Binder Variants Against a MazG-Family Protein

The target is the NTP pyrophosphohydrolase MazG putative catalytic core domain-containing protein from Eggerthellaceae.

Target sequence: MRVNVGTVRAFPGVLPDKAQAVKVVEEAAEVFSAWEQWSGVRDEGIRDMLVGELADCVTACANLAAALGVYDLARAVKEAEVRNEERGRYEE

Starting binder sequence: NKVFNGNREEKKEFVDILRFILEVIKSGLEDIDSKDLRKEYKKIEKEYNKIDEDSPEKKLLDVFHKLASLIKKVSKKLHQ

Predicted structure:
Amino acid sequence: MRVNVGTVRAFPGVLPDKAQAVKVVEEAAEVFSAWEQWSGVRDEGIRDMLVGELADCVTACANLAAALGVYDLARAVKEAEVRNEERGRYEE
Amino acid sequence: NKVFNGNREEKKEFVDILRFILEVIKSGLEDIDSKDLRKEYKKIEKEYNKIDEDSPEKKLLDVFHKLASLIKKVSKKLHQ
Repeated sequence: MRVNVGTVRAFPGVLPDKAQAVKVVEEAAEVFSAWEQWSGVRDEGIRDMLVGELADCVTACANLAAALGVYDLARAVKEAEVRNEERGRYEE
Repeated sequence: NKVFNGNREEKKEFVDILRFILEVIKSGLEDIDSKDLRKEYKKIEKEYNKIDEDSPEKKLLDVFHKLASLIKKVSKKLHQ
């Protein structure tokens, strides 16, 4: 099964600095908070909120990539997939 | 124990994650001139030092929520 994460419109003027790296960690923490709420009450509205936080986390990662001059992560994502296959992560 | 199912190893891993978040906040604060945020950091650091993998799940999550709130403030200050 594959997941499409879409494409991200990067913010103007994003720098590859400490602020942007901290933002990635912030968004990951917010994903966990939303997951905790969803895991306690499994309803569609809370699920949609968790999906929104996932989108924010993807956005933060993509903005850091853009700040580094990287506008296409496809090769890096494929390389990560190869590493995960070698580690047996896709075996049933 | 809905998050960890009483699993001590999962709790230990979570305590380690809390430490990483604490260090990220500390690094961000090096670039911020705020007595209030440094005071908040030190208060949470003291609470973190009292928890471990044997602590109730609620105490681990309480520290996490405080760290998540603080990192959001730090991130906002670091952006223009």

Every structure and every binding outcome below is computed, not measured at the bench.

1. Problem: The first variant carries three changes to the starting binder: p.Val3Leu in the loop near the start of the chain, and p.Val24Ala and p.Ser27Ala in helix 1. How do these small side-chain swaps affect binding?

Solution: Predicted binding is reduced, so the starting design stays the best design so far. Binder Val3 packs against target Phe32 and Trp35, while Leu3 keeps only Trp35. Val24 touches target Val22 and Val25, and the smaller Ala24 keeps only Val25. Ser27 hydrogen-bonds to target Lys18 through both its backbone and its side chain. Ala27 keeps the backbone bond and rests against Lys18. The likely cause is lost contact, but the three changes can't be separated.

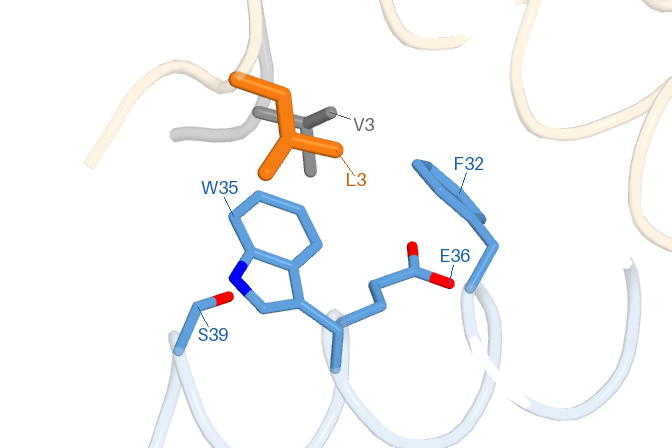
Close-up of p.Val3Leu with target Phe32, Trp35, Glu36 and Ser39; the old side chain is gray, the new one orange and the target's residues blue. In every panel, a dashed line is a polar contact in that particular model; a bond that most other predictions lack is treated as absent in the text.

2. Problem: Three changes again go into the starting design: p.Glu9Asp and p.Ser27Phe in helix 1, and p.Ile51Val in a loop. What happens when position 27 receives a large aromatic ring?

Solution: This variant ranks higher and becomes the best design so far, so all three changes are carried forward. Positions 9 and 51 have no steady contact with the target before or after. Ser27 gives up its side-chain hydrogen bond to target Lys18, and Phe27 keeps the one made by its backbone. On paper that is a loss, so the contacts don't explain the gain, and no single change can be credited with it.

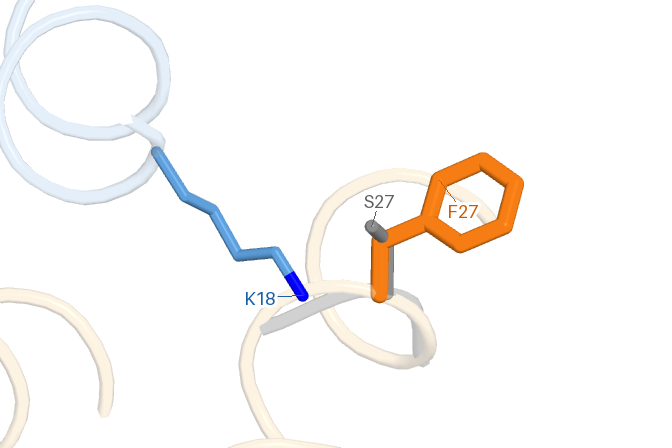
Close-up of p.Ser27Phe with target Lys18.

3. Problem: A single change, p.Leu78Phe, sits near the end of helix 3. Can a bulkier, aromatic side chain take over from leucine here?

Solution: The variant is expected to be a weaker binder, and Leu78 stays. Leu78 packs on target Ala19 and Val22. Phe78 holds on to Ala19 and reaches Lys18, but loses Val22. The neighbors suffer too: binder Val24 no longer touches Val22, and binder His79 loses Ala19 and Lys23. Phenylalanine is probably too large to sit here without disturbing the residues around it.

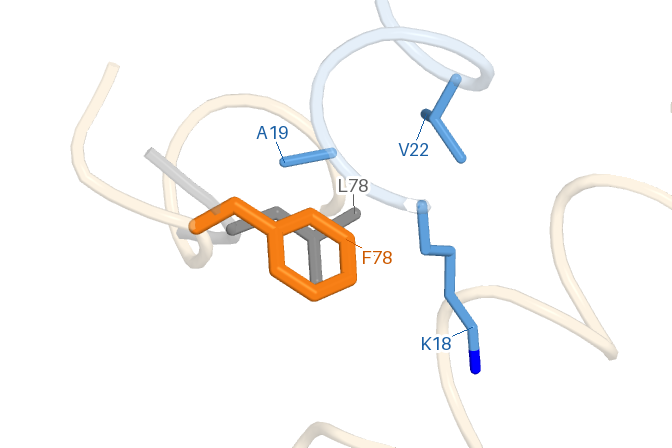
Close-up of p.Leu78Phe with target Lys18, Ala19 and Val22.

4. Problem: The next variant combines p.Asp31Tyr in helix 1 with p.Ser75Tyr and p.Leu78Val in helix 3. How does the interface respond to two added tyrosines and a trimmed leucine?

Solution: Computed binding goes down sharply, and none of the three is kept. In the best design so far, binder Asp31 forms a salt bridge with target Lys18, Ser75 hydrogen-bonds to target Glu26, and Leu78 packs on Ala19 and Val22. For the variant, the model finds no placement reliable enough to read new contacts from. Replacing Asp31 removes a negative charge that pairs with Lys18, which may contribute, but the blame can't be divided among the three.

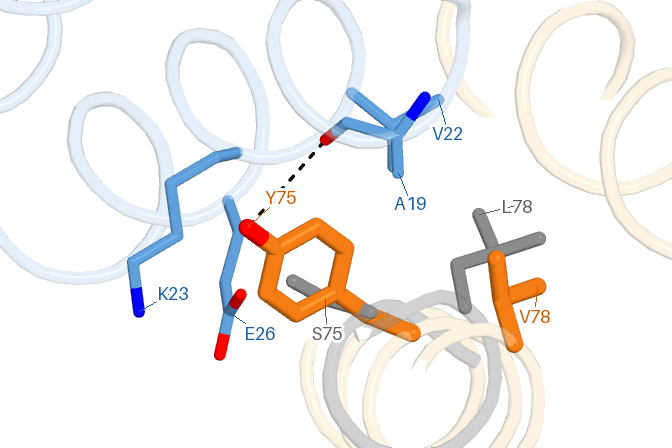
Close-up of p.Ser75Tyr and p.Leu78Val with target Ala19, Val22, Lys23 and Glu26.

5. Problem: p.Ala68Arg, alone, puts a long, positively charged side chain in the middle of helix 3. Does the target offer it anything to hold?

Solution: Predicted binding is improved, and Arg68 joins the best design so far. Ala68 makes only marginal contact with target Ala29 and Ser33. Arg68 packs on both, and on target Glu30 as well, adding a salt bridge with Glu30 and a hydrogen bond to Ser33. The gain probably comes from this pairing of opposite charges together with the longer reach, and since the change stands alone, the credit is its own.

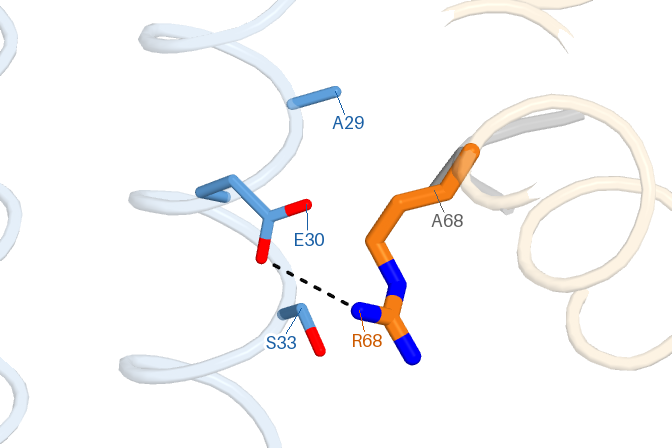
Close-up of p.Ala68Arg with target Ala29, Glu30 and Ser33.

6. Problem: In helix 1, p.Phe14Met swaps an aromatic ring for a flexible chain that is also nonpolar. Is a greasy side chain enough at this position?

Solution: The variant ranks far lower than the best design so far, which keeps Phe14. Both the old and the new residue pack on target Phe32, so the contacts don't show why the drop is so large. Losing the aromatic ring may matter, though that is only a guess.

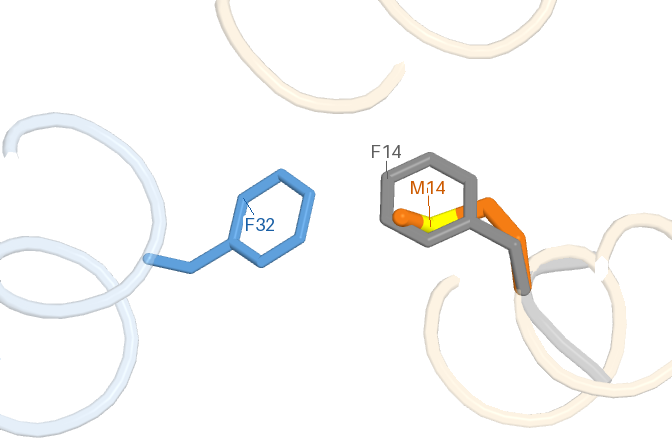
Close-up of p.Phe14Met with target Phe32.

7. Problem: p.Arg68Glu reverses the charge at position 68 of helix 3. Does the site care about the sign of the charge, or only about having a long polar side chain?

Solution: Predicted binding is reduced, and Arg68 remains. Arg68 packs on target Ala29, Glu30 and Ser33, with a salt bridge to Glu30 and a hydrogen bond to Ser33. Glu68 keeps only the hydrogen bond, although binder Lys72 now packs on Glu30. The sign does seem to count, since a negative side chain can't pair with the target's own glutamate and probably repels it.

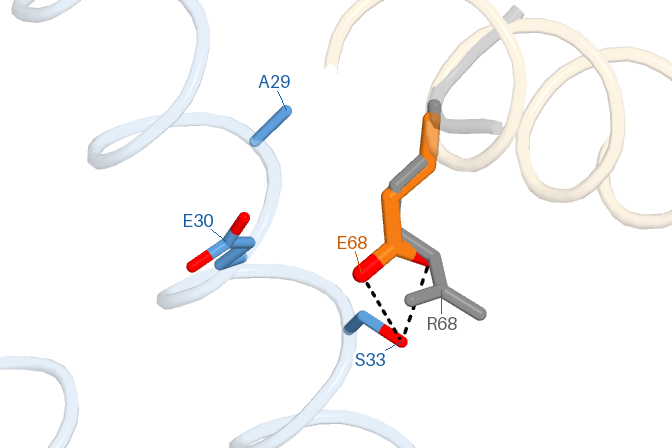
Close-up of p.Arg68Glu with target Ala29, Glu30 and Ser33.

8. Problem: Three changes fall on polar, charged residues: p.Lys2Asn in the first loop, p.Lys43Glu in helix 2 and p.Asp62Ser in helix 3. What do they do to binding?

Solution: Predicted binding is essentially unchanged, and the best design so far stands as it is. None of the three positions has a steady contact with the target, either before or after. That fits the flat result, although small opposing effects could also cancel out in a group of changes.

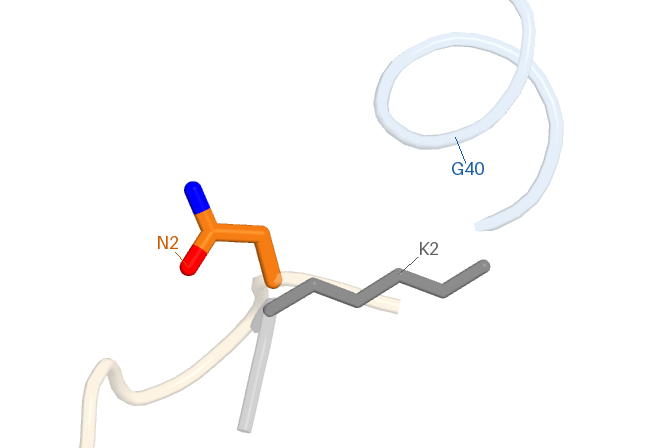
Close-up of p.Lys2Asn with target Gly40.

9. Problem: The next variant makes p.Phe14Trp and p.Phe27Tyr in helix 1 and p.Leu61His in helix 3. Can other ring-bearing side chains serve at these three places?

Solution: It is expected to be a much weaker binder, and the changes are dropped. Trp14 still packs on target Phe32, as Phe14 does. Tyr27 keeps the backbone hydrogen bond to Lys18 but loses the packing Phe27 has there. Leu61 packs on target Phe32 and Glu36, whereas His61 gives up Phe32 and gains a hydrogen bond to Glu36. Nearby, binder Val24 loses Val22 and binder Phe64 loses Ser33. The reduced packing is a plausible cause, but the changes can't be told apart.

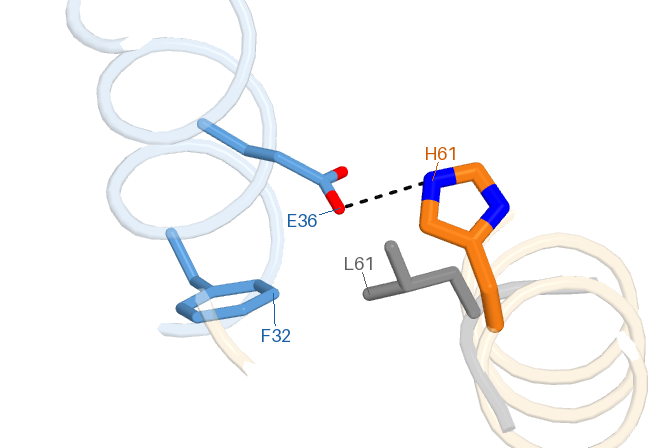
Close-up of p.Leu61His with target Phe32 and Glu36.

10. Problem: p.Phe64Trp, in helix 3, trades one aromatic side chain for a larger one. Is there room for it?

Solution: Computed binding drops by a wide margin, and Phe64 is retained. Phe64 packs on target Ala29, Phe32 and Ser33. Trp64 still packs on the first two and hydrogen-bonds to Ser33. Elsewhere, binder Ser75 gains contact with Glu26 while binder Ile71 loses Val22. These shifts look small beside the size of the drop. Tryptophan's extra bulk may fit poorly, but the contacts alone don't prove it.

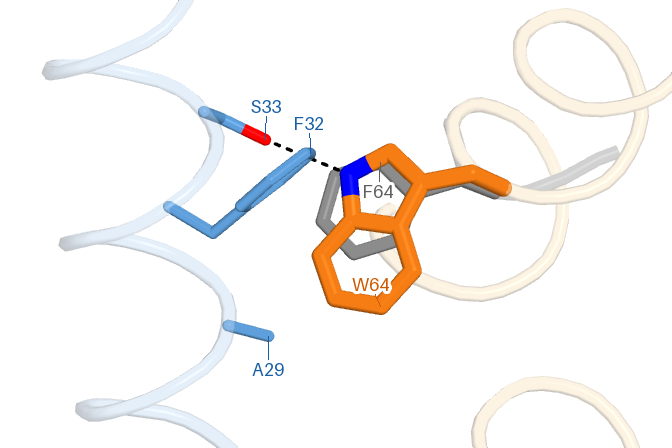
Close-up of p.Phe64Trp with target Ala29, Phe32 and Ser33.

11. Problem: At position 61 of helix 3, p.Leu61Lys offers a positive charge close to target Glu36. Is a salt bridge worth more than a nonpolar side chain here?

Solution: The variant ranks lower, so Leu61 stays in the best design so far. Leu61 packs on target Phe32 and Glu36. Lys61 does form the salt bridge with Glu36, and packs on it too, but no longer touches Phe32. The nonpolar contact with Phe32 is probably worth more than the new charge pair.

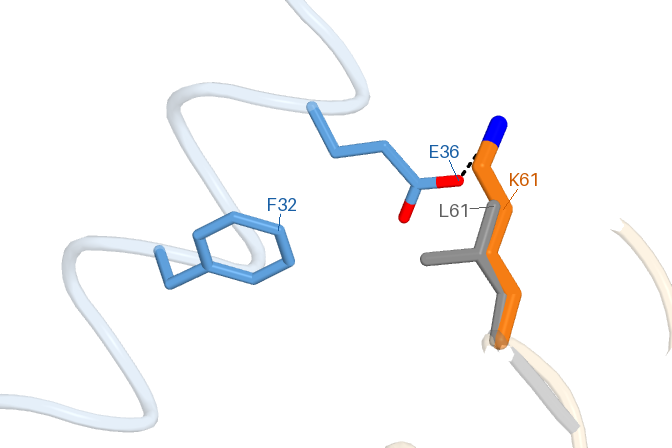
Close-up of p.Leu61Lys with target Phe32 and Glu36.

12. Problem: One turn along helix 3, p.His65Asp replaces a ring with a short, negatively charged side chain. What becomes of this position's hold on the target?

Solution: Predicted binding is reduced, and His65 is kept. His65 packs on target Ser33 and hydrogen-bonds to target Glu36, while Asp65 has no steady contact at all. Aspartate is smaller and carries the same charge as Glu36, so repulsion is a likely part of the loss.

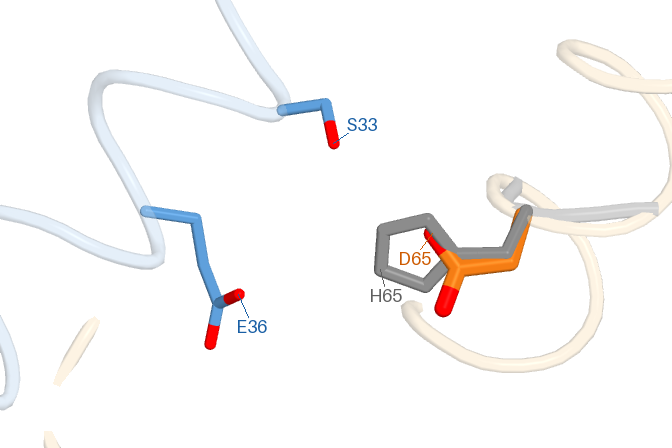
Close-up of p.His65Asp with target Ser33 and Glu36.

13. Problem: p.Glu10Leu replaces a charged residue near the start of helix 1 with a nonpolar one. Does it matter at a position that doesn't touch the target?

Solution: It does: the variant is expected to be a stronger binder and becomes the best design so far, with Leu10 carried forward. Neither Glu10 nor Leu10 makes a steady contact with the target. The benefit must therefore be indirect, and the contacts don't say how it arises.

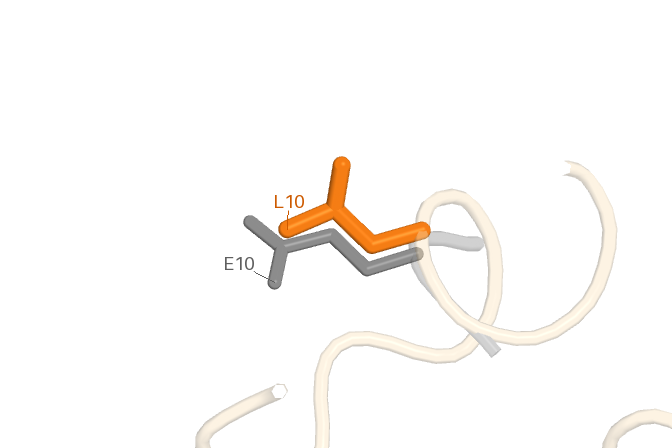
Close-up of p.Glu10Leu, with no target residue close enough to be drawn.

14. Problem: p.Lys2Asn, in the first loop, is now tested alone. What does it do without companions?

Solution: Predicted binding stays about the same, and Lys2 remains. Neither residue has a steady contact with the target, which agrees with the flat result. This position appears to tolerate the loss of its positive charge.

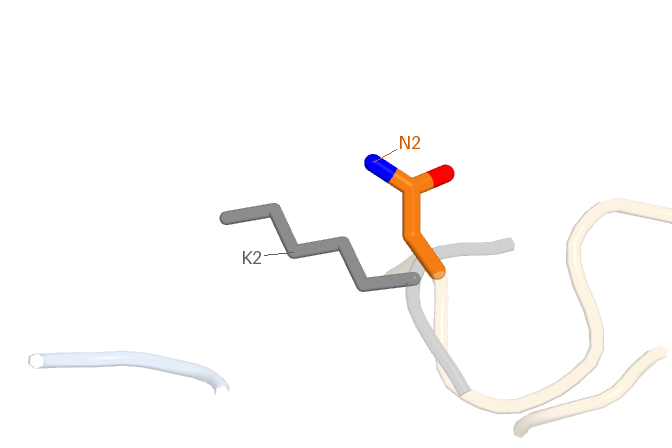
Close-up of p.Lys2Asn, with no target residue close enough to be drawn.

15. Problem: Three changes share helix 1: p.Phe14Tyr, p.Val24Lys and p.Phe27Tyr. How does this face of the binder cope with more polar side chains?

Solution: The variant ranks far lower, and all three changes are set aside. In the best design so far, Phe14 packs on target Phe32, Val24 on Val22 and Val25, and Phe27 on Lys18, to which its backbone also hydrogen-bonds. The model gives no trustworthy placement for the variant, so its contacts are unknown. A charged lysine is a poor match for two target valines, which may explain part of the loss, but the changes come as a group.

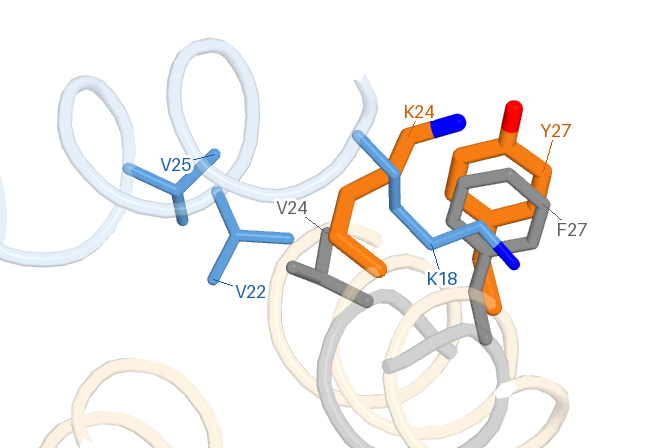
Close-up of p.Val24Lys and p.Phe27Tyr with target Lys18, Val22 and Val25.

16. Problem: p.Phe64Asp puts a small, negatively charged side chain where helix 3 carries an aromatic ring. Can the interface do without that ring?

Solution: Computed binding falls steeply, and Phe64 stays. Phe64 packs on target Ala29, Phe32 and Ser33. With Asp64 the predicted complex is too uncertain for any contact to be read. A charged residue can't replace nonpolar packing against Phe32, which is the probable reason.

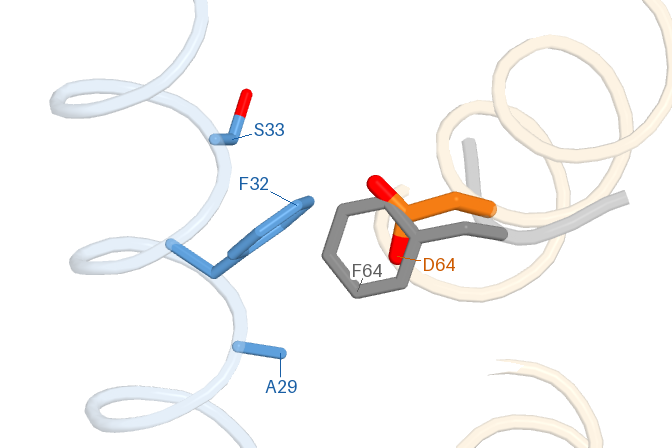
Close-up of p.Phe64Asp with target Ala29, Phe32 and Ser33.

17. Problem: This variant joins p.Val24Trp in helix 1 to p.Leu61Phe and p.Leu78Lys in helix 3. What follows from two larger aromatic side chains and a new charge?

Solution: Predicted binding is greatly reduced, and the best design so far is left untouched. There, Val24 packs on target Val22 and Val25, Leu61 on Phe32 and Glu36, and Leu78 on Lys18, Ala19 and Val22. No dependable arrangement emerges for the variant. Lys78 would bring a positive charge close to target Lys18, a likely handicap, but its share of the loss can't be isolated.

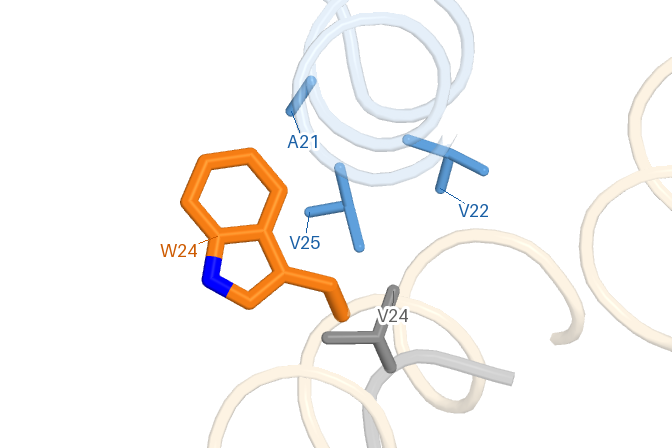
Close-up of p.Val24Trp with target Ala21, Val22 and Val25.

18. Problem: p.Lys43Glu, in helix 2, is tried by itself. Does reversing this charge matter?

Solution: Predicted binding is unchanged, to within a small margin, and Lys43 is kept. Position 43 has no steady contact with the target in either form. Binder His79 gains a hydrogen bond to target Gln20, yet the ranking hardly moves.

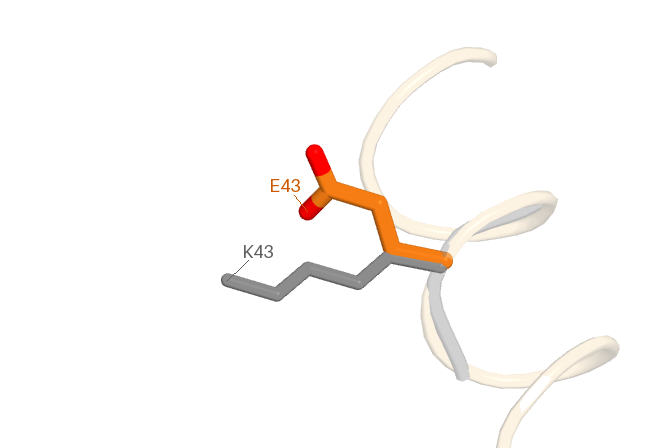
Close-up of p.Lys43Glu, with no target residue close enough to be drawn.

The overall best is the variant from problem 13. It carries p.Glu9Asp, p.Glu10Leu, p.Ser27Phe, p.Ile51Val and p.Ala68Arg, and its predicted binding is far better than the starting design's.

Final binder sequence: NKVFNGNRDLKKEFVDILRFILEVIKFGLEDIDSKDLRKEYKKIEKEYNKVDEDSPEKKLLDVFHKLRSLIKKVSKKLHQ

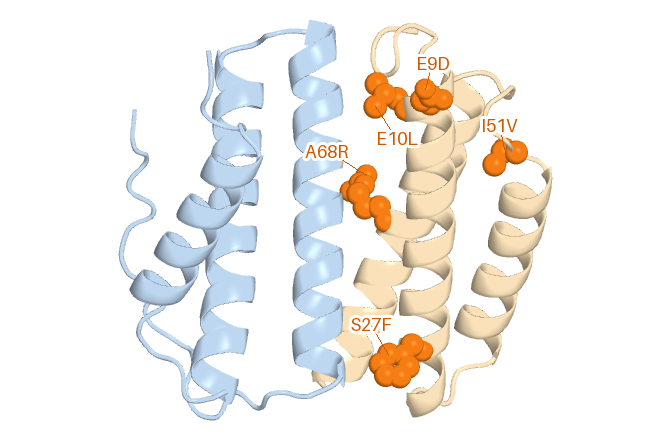
The whole final complex, with the target pale blue, the binder pale orange and the side chains that differ from the start shown as orange spheres.

What this target wants from a binder

The predictions favor a nonpolar center facing target Phe32, built from binder Phe14, Leu61 and Phe64. Phe64 has the clearest support, since tryptophan and aspartate each fail badly there on their own. At position 14, methionine alone costs a great deal, and tryptophan and tyrosine appear only in poor combinations. At position 61, leucine outranks lysine even though lysine gains a salt bridge.

Around target Ala19, Val22 and Val25, medium-sized nonpolar side chains look best. Leu78 is preferred to phenylalanine in a direct comparison. Valine and lysine at 78, and every replacement of Val24, come only in groups, so the case against them is weaker.

Charge should complement the target. Arg68 suits target Glu30, and glutamate in its place does worse. His65 suits target Ser33 and Glu36, where aspartate loses its hold. Binder Glu30 and Asp31 both form salt bridges with target Lys18, but Glu30 is never varied and Asp31 changes only within a group. Phe27 belongs to a successful group, so its own value remains unproven.

Away from the contacts, Lys2 and Lys43 can change with little predicted effect, yet Leu10 helps without touching the target. The predictions therefore favor keeping the nonpolar center intact, matching charges at its edges, avoiding negative side chains beside the target's glutamates, and not assuming that a distant position is neutral until it is tested.